A glutamate in a surface loop, flanked by a serine and a glycine, marks this site on GroES, a co-chaperonin from flowering plants. The binder is an antibody Fv. All structures and binding outcomes here are computed predictions, and none comes from an assay.

Target sequence: MAKRLIPSLNRVLVEKLLKPSKSAGGILLPETTKQLNAAKVVAVGPGDRDRDGKLIPVSLSEGDTVLLPEYGGTEVKLAEKEYLLFREHDILGKLEE

Starting design: VH: QVQLQESGPGLVKPSETLSLTCTVSGFPVDSYELHWVRQAPGKGLEWLGVIIPVGLPEYNTPFTSRLTISVDTSKNQFSLKLSSVTAADTAVYYCARREGSGLLHWGQGTLVTVSS VL: EIVLTQSPDFQSVTPKEKVTITCRASQSVIDRLHWYQQKPDQSPKLLIKHASTLASGIPSRFSGSGSGTDFTLTINSLEAEDAATYYCQQSRRFPYTFGQGTKLEIK

A model of the two together, with the target as the first chain:
Amino acid sequence: MAKRLIPSLNRVLVEKLLKPSKSAGGILLPETTKQLNAAKVVAVGPGDRDRDGKLIPVSLSEGDTVLLPEYGGTEVKLAEKEYLLFREHDILGKLEE
Amino acid sequence: QVQLQESGPGLVKPSETLSLTCTVSGFPVDSYELHWVRQAPGKGLEWLGVIIPVGLPEYNTPFTSRLTISVDTSKNQFSLKLSSVTAADTAVYYCARREGSGLLHWGQGTLVTVSS
Amino acid sequence: EIVLTQSPDFQSVTPKEKVTITCRASQSVIDRLHWYQQKPDQSPKLLIKHASTLASGIPSRFSGSGSGTDFTLTINSLEAEDAATYYCQQSRRFPYTFGQGTKLEIK
Repeated sequence: MAKRLIPSLNRVLVEKLLKPSKSAGGILLPETTKQLNAAKVVAVGPGDRDRDGKLIPVSLSEGDTVLLPEYGGTEVKLAEKEYLLFREHDILGKLEE
Repeated sequence: QVQLQESGPGLVKPSETLSLTCTVSGFPVDSYELHWVRQAPGKGLEWLGVIIPVGLPEYNTPFTSRLTISVDTSKNQFSLKLSSVTAADTAVYYCARREGSGLLHWGQGTLVTVSS
Repeated sequence: EIVLTQSPDFQSVTPKEKVTITCRASQSVIDRLHWYQQKPDQSPKLLIKHASTLASGIPSRFSGSGSGTDFTLTINSLEAEDAATYYCQQSRRFPYTFGQGTKLEIK
């Protein structure tokens, strides 16, 4: 059984989604359109506290799909699986279906 | 049109492995988050686990040692194997697809009875 | 794991009445709380997502409210076809969990 990392503060642990194959019909999209760095949130930290000590929880939830920046995040390998650890602020946004 | 349908044997003997398949249509099986949920007769819903596209399964804690969820893209199916079953595993088993944060698309369910 | 506790377990109600079902989470789920309806021998049907958003095709007599730990499903003029078991479910953290269910019967 793999251990799970519990992120500290406002960090989130994500796993990058593997990109599906080419579009139907075999037409490759231009390289500029393959820049989406999508990932699945697999763990979230408790959040940060404001200056009054009030907990501000992470707004992302486990299972959310997010867009990552091109660079950044800390690589984490747990039980032969590769993850990335980001601060919530560094994640570009949540993708909705 | 999105559809999911569970299939597999209705009777499994104790200590054996329960094996179910969910056949999906209207979407590629490897592009969506897919879940297994079960319901013992007369009881509530119990989340078993999920498989994330091309990736990592997440299992409910009591099942981490017995449950495997996997995908077969060539057949557009995903499956559940639950080892070492007992009578407590008798239930209707549902497959479902997440849309947004909720489980919008469900199969019809299949009853699996564990009995000697 | 986040435990969801529904109240009541059972309720016998008269058509046209307002019905309220509650769901309490053992820790905050923010708005990641969903409601399902299940009729006998049928699959669950999504009614409300994200605490308060009505799922497509669900009649407007259903509504949801709440955030954090305390949530309410309301049926605002019960119809006979609403006799069913209702479940809340959270998607804040794995493992996802369901409430124990609330069965509504028609008097």

Binder residues carry H: or L: for the heavy or light chain, target residues have no prefix, and numbering runs sequentially along each chain. Initially, CDR-L3 meets that glutamate, Glu62, while the heavy chain reaches Leu18, Lys40, Asp64 and Glu97. The starting design is the first running best.

Does L:F94T damage predicted binding? It does, severely. In CDR-L3, L:Phe94 rests against Glu62 and Gly63, and its backbone hydrogen-bonds to Glu62. The threonine variant has no reliable modelled placement, perhaps because a small branched side chain cannot replace the ring's broad surface.

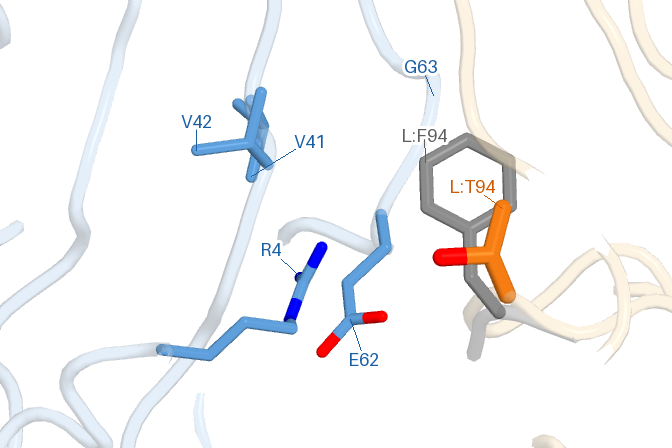
L:F94T is overlaid on the earlier pose near Glu62 and Gly63, with the old side chain gray, the new one orange and target residues blue. Throughout, dashed lines are the polar contacts of just the one model drawn; the text follows the consensus of the predictions, so the two can differ.

Tighter or looser binding after L:R92S? Much looser, by prediction. L:Arg92 in CDR-L3 hydrogen-bonds to Ser61 and the backbones of Val58 and Leu60, and pairs backbone to backbone with Glu62. Serine yields no trustworthy complex and may be too small to lie along this loop.

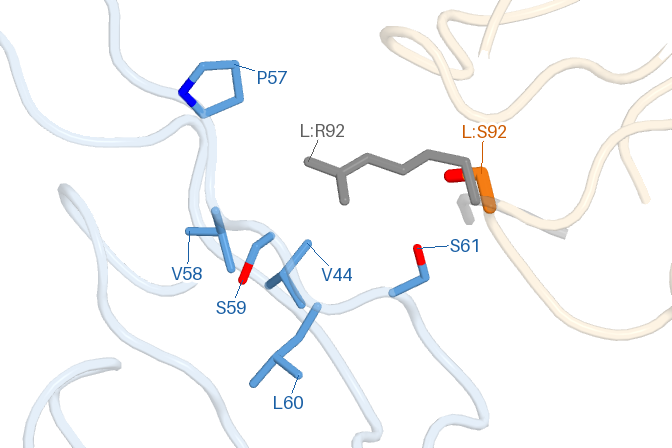
L:R92S is shown beside Val58, Leu60 and Ser61.

What does H:R98F do to complex formation? It is predicted to disfavour it strongly. H:Arg98 in CDR-H3 forms a salt bridge with Asp64 and a hydrogen bond to the Gly63 backbone. Phenylalanine can supply neither, which may explain why the variant cannot be placed with confidence.

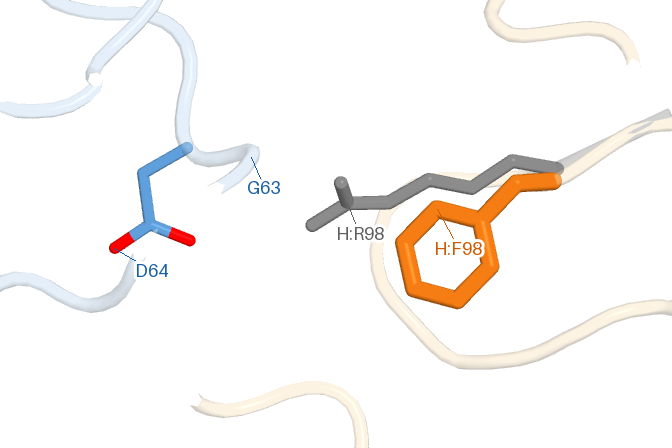
H:R98F is overlaid on the earlier pose beside Gly63 and Asp64.

Does H:V54G harm binding? No, predicted binding improves, and this variant becomes the running best. H:Val54 in CDR-H2 leans on Leu18, whereas glycine only grazes Lys16, Leu17 and Leu18. The salt bridge from H:Glu33 to Lys40 also disappears, so the contacts do not explain the gain.

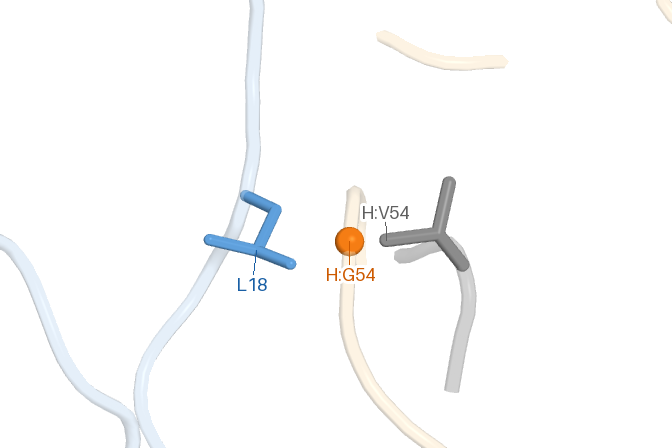
H:V54G appears next to Leu18.

Is binding tighter or looser with H:P53T, H:E99D, L:R93S and L:Y96F together? Far looser is the prediction, with no dependable pose. The two original heavy-chain residues hardly reach the target. In CDR-L3, however, L:Arg93 forms a salt bridge with Glu62 and L:Tyr96 hydrogen-bonds to its backbone. Removing that charge and hydroxyl is a plausible cause, though the four swaps cannot be separated here.

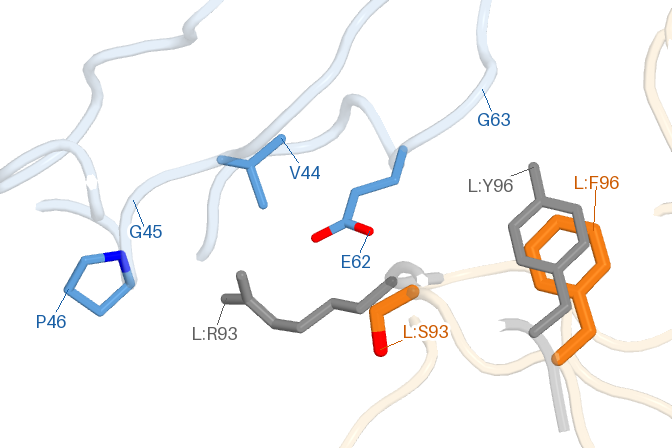
L:R93S and L:Y96F are shown with Val44, Glu62 and Gly63.

How does complex formation fare with L:R93N? It is predicted to be heavily disfavoured. L:Arg93 lies against Glu62, pairs with its charge and hydrogen-bonds to the Val44 backbone. The shorter, neutral asparagine leaves the pose uncertain, suggesting that reach, charge or both matter.

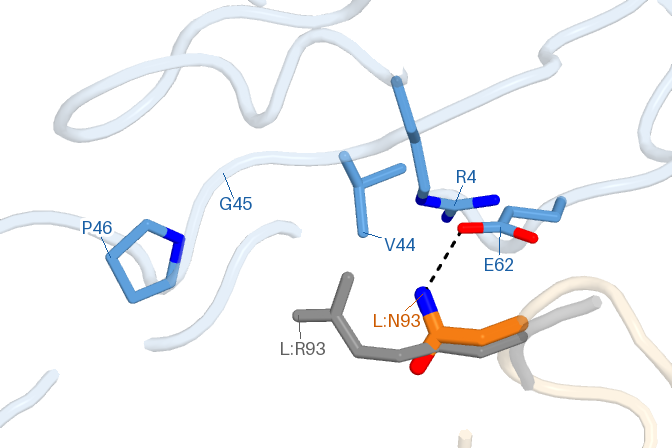
L:R93N appears near Val44 and Glu62.

Does L:R92H weaken binding? No, predicted binding is about level, and the running best stands. Histidine gives up the bonds to Val58 and Leu60, but keeps those to Ser61 and Glu62 and settles against Ser61. Arginine's charge and full length therefore seem dispensable here.

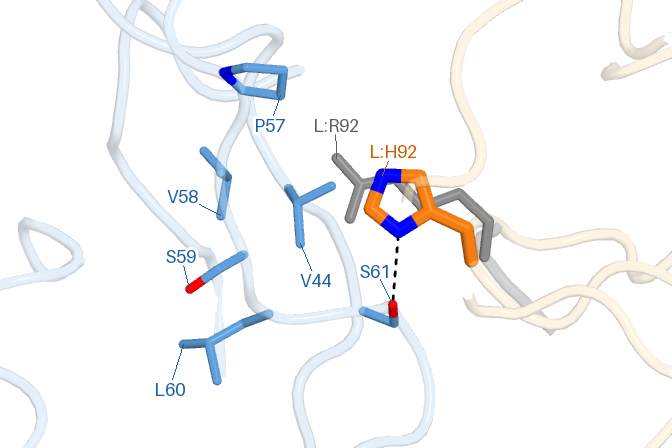
L:R92H is shown along the loop from Pro57 to Ser61.

Tighter or looser after H:E33N, H:I52Y, H:G100N and L:R92H? Tighter, as modelled, and all four enter the running best. H:Asn33 in CDR-H1 and the backbone of H:Asn100 in CDR-H3 hydrogen-bond to Glu97, where their predecessors only brushed the target. H:Arg98 gains a salt bridge to Glu97 too. In CDR-H2, H:Tyr52 keeps isoleucine's contacts with Leu17 and Lys40 and adds Gly63, while H:Leu56 leaves Lys81. L:His92 again rests on Ser61. The bonds around Glu97 may help, but no single swap earns the credit.

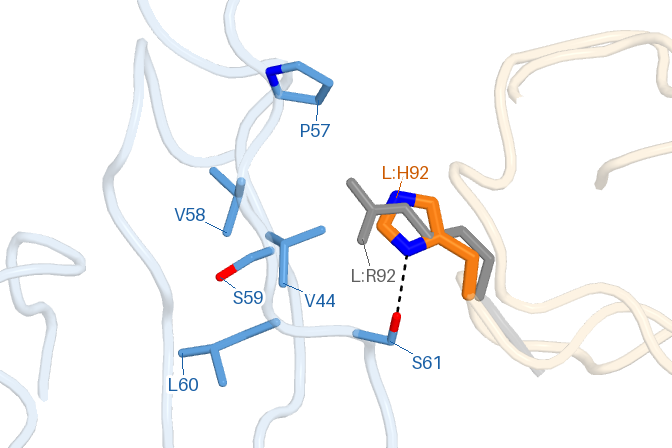
L:R92H, one of the four swaps, appears beside Val58, Leu60 and Ser61.

What follows for complex formation from H:Y52H, H:R98Y, H:E99Y and L:H92R? It is predicted to be strongly disfavoured. H:His52 retains only Lys40, H:Tyr98 lacks the salt bridges to Asp64 and Glu97, and H:Tyr99 finds no lasting partner. L:Arg92 regains its bonds to Val58 and Leu60. Losing H:Arg98 is a reasonable suspect given H:R98F, although the other swaps may contribute.

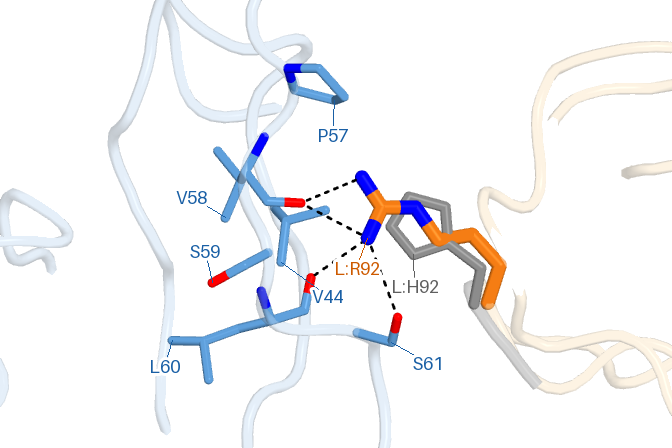
L:H92R is shown with Val58, Leu60 and Ser61.

Does L:R93T damage binding? Yes, predicted binding suffers greatly. Threonine still lies against Glu62, but the salt bridge and the bond to the Val44 backbone are gone. Touching the glutamate is apparently no substitute for arginine's polar interactions.

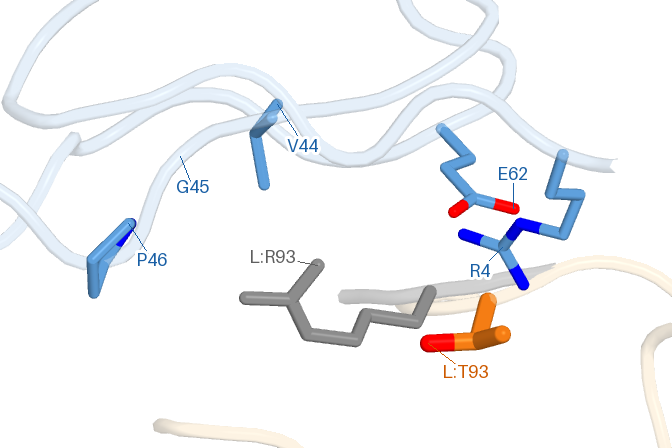
L:R93T appears with Arg4, Val44 and Glu62.

Does L:Y96S tighten or loosen binding? It is expected to loosen it sharply, and no convincing pose emerges. Serine also has a hydroxyl, but probably cannot carry it far enough to reproduce tyrosine's hydrogen bond to the Glu62 backbone.

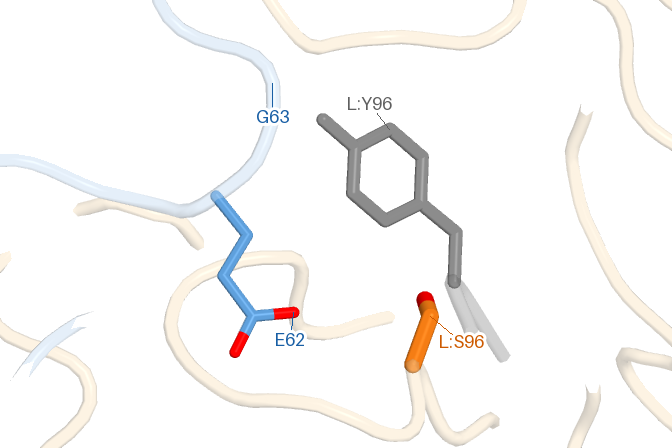
L:Y96S is shown beside Glu62 and Gly63.

How do H:Y52K, H:E58D, L:I30W and L:H92N affect complex formation? It is predicted to be far less favourable. The swaps put a positive charge near Lys40, shorten that lysine's salt-bridge partner in CDR-H2, enlarge the CDR-L1 residue lying on Pro57 and Ser59, and remove the ring against Ser61. Any could hurt, and without a reliable structure the cause stays open.

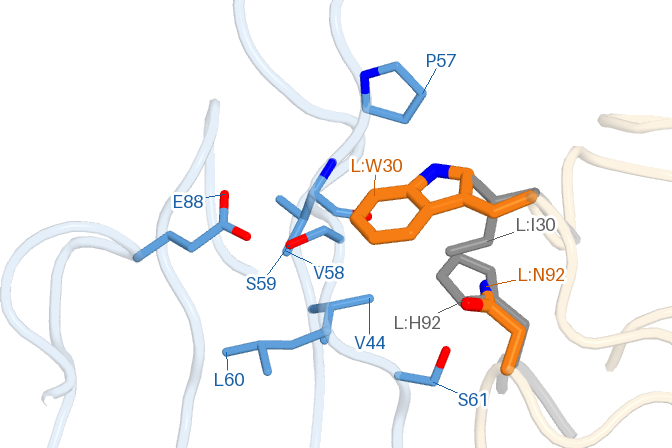
L:I30W and L:H92N are overlaid on the earlier pose near Pro57, Ser59 and Ser61.

Do the reversions H:Y52I, H:G54V, H:N100G and L:H92R harm binding? They do, and predicted binding falls. H:Ile52 keeps only Lys40, H:Val54 meets Leu17 and Leu18, H:Gly100 preserves the backbone bond to Glu97, and L:Arg92 recovers its earlier bonds. Meanwhile H:Asn33 turns from Glu97 to Lys40 and Gly63, and H:Glu58 loses its salt bridge to Lys40. That rearrangement may be the cost, but cannot be pinned on one swap.

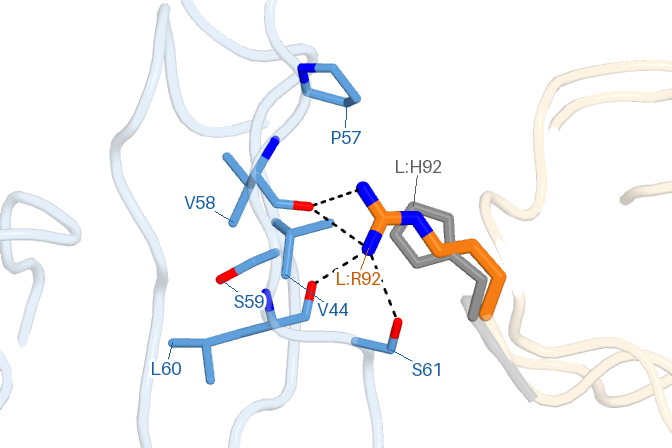
The reversion L:H92R appears along the stretch from Pro57 to Ser61.

Tighter or looser binding after H:N100Y? Looser, by computation. Tyrosine rests against Glu96, and the backbone bond to Glu97 is lost. H:Asn33 and H:Arg98 also let go of Glu97, suggesting that the bulky ring disturbs its neighbours' interactions.

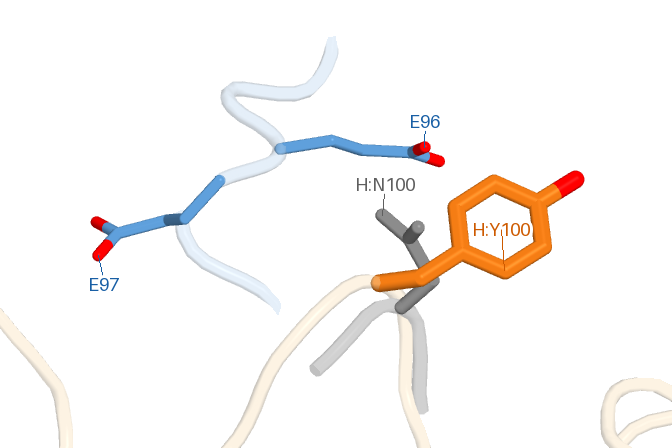
H:N100Y is shown with Glu96 and Glu97.

What does H:Y52I alone do to complex formation? It is predicted to favour it, giving a new running best. Isoleucine stays against Lys40 and Gly63 but loses the Leu17 contact and the bond to the Gly63 backbone. H:Asn33 now bonds to that backbone, and the backbones of H:Gly54 and H:Leu56 bond to Leu18 and Glu15, respectively. The smaller side chain may let CDR-H2 settle closer. A swap from a successful group can thus be worth undoing.

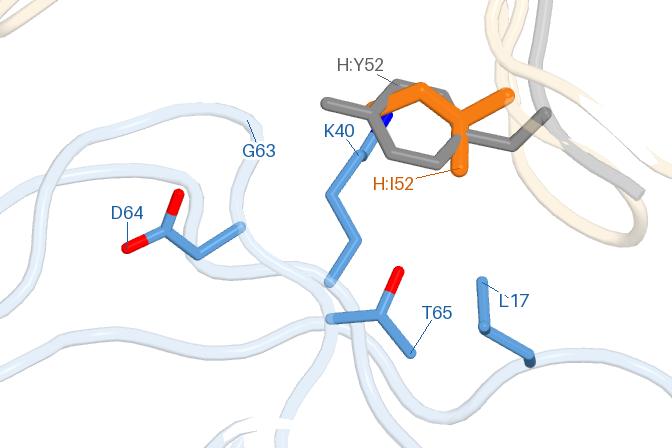
H:Y52I appears among Leu17, Lys40 and Gly63.

Does H:E99A damage binding? No, predicted binding is essentially stable, and the swap is not kept. Glutamate and alanine both merely skim Glu97, so this CDR-H3 side chain seems to contribute little.

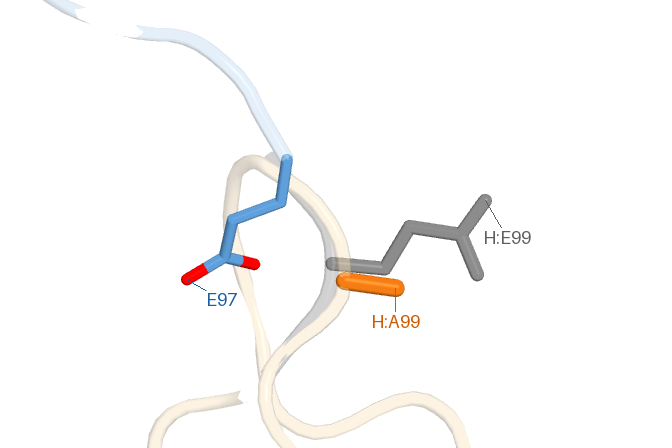
H:E99A is shown near Glu97.

Is binding tighter or looser with H:Y32G? Tighter, in the prediction, and the swap joins the running best. H:Tyr32 in CDR-H1 lies against Glu97, whereas glycine has no persistent target contact, and H:Ile52 also parts from Gly63. These losses do not account for the improvement.

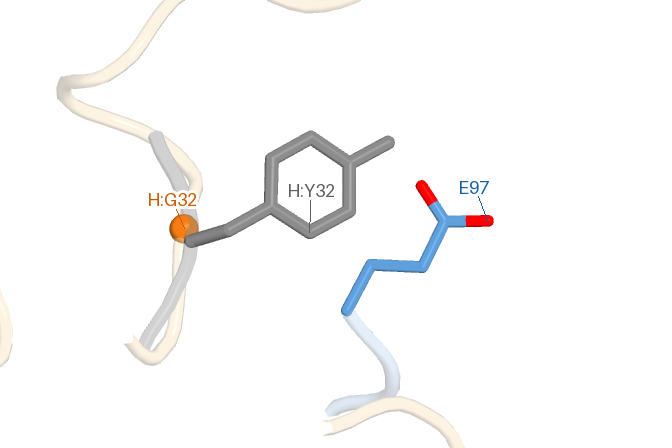
H:Y32G appears beside Glu97.

How does complex formation respond to L:F94N? It is predicted to be strongly disfavoured. Asparagine keeps the backbone bond to Glu62 but loses the ring's packing against Glu62 and Gly63. L:Tyr96 loses its hydrogen bond as well, and a new salt bridge from L:Arg32 to Asp64 does not compensate. As with threonine, the missing ring is the likely cause.

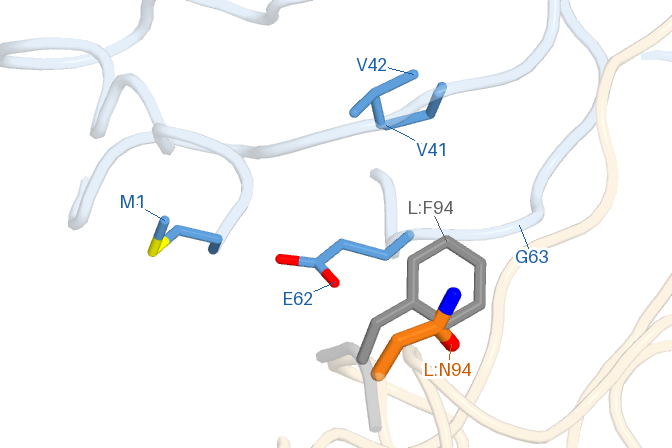
L:F94N is shown with Val41, Val42, Glu62 and Gly63.

The best design overall carries H:Y32G, H:E33N, H:V54G, H:G100N and L:R92H. It is predicted to bind far better than the start, with a confidently modelled interface.

Final design: VH: QVQLQESGPGLVKPSETLSLTCTVSGFPVDSGNLHWVRQAPGKGLEWLGVIIPGGLPEYNTPFTSRLTISVDTSKNQFSLKLSSVTAADTAVYYCARRENSGLLHWGQGTLVTVSS VL: EIVLTQSPDFQSVTPKEKVTITCRASQSVIDRLHWYQQKPDQSPKLLIKHASTLASGIPSRFSGSGSGTDFTLTINSLEAEDAATYYCQQSHRFPYTFGQGTKLEIK

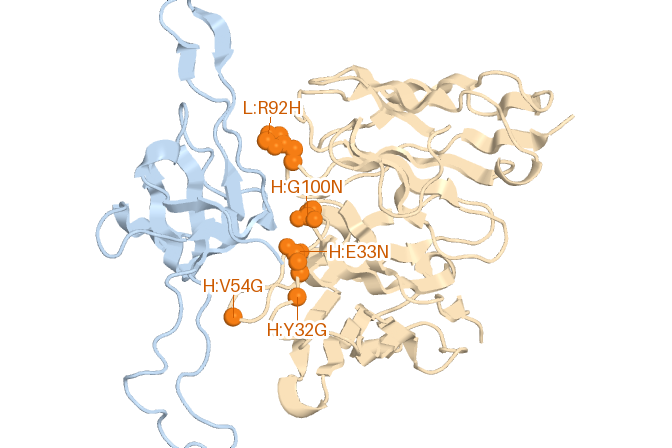
The whole final complex has the target in pale blue and the binder in pale orange, with side chains that differ from the start as orange spheres.

The predictions favour a binder anchored on the stretch from Ser61 to Asp64. Around Glu62, that means the long, positive L:Arg93, the aromatic face of L:Phe94 and the far-reaching hydroxyl of L:Tyr96. Histidine or arginine serves at L:92 beside Ser61, and H:Arg98 supplies the charge for Asp64. Avoid small polar replacements at these CDR-L3 positions and aromatic ones at H:98.

Around that core, L:Ile30 covers Pro57 and Ser59, and H:Glu58 pairs with Arg4 and Lys40, though neither is tested alone. Elsewhere in the heavy chain, the predictions favour less bulk: glycine at H:32 and H:54, isoleucine over tyrosine at H:52, and asparagine over tyrosine at H:100.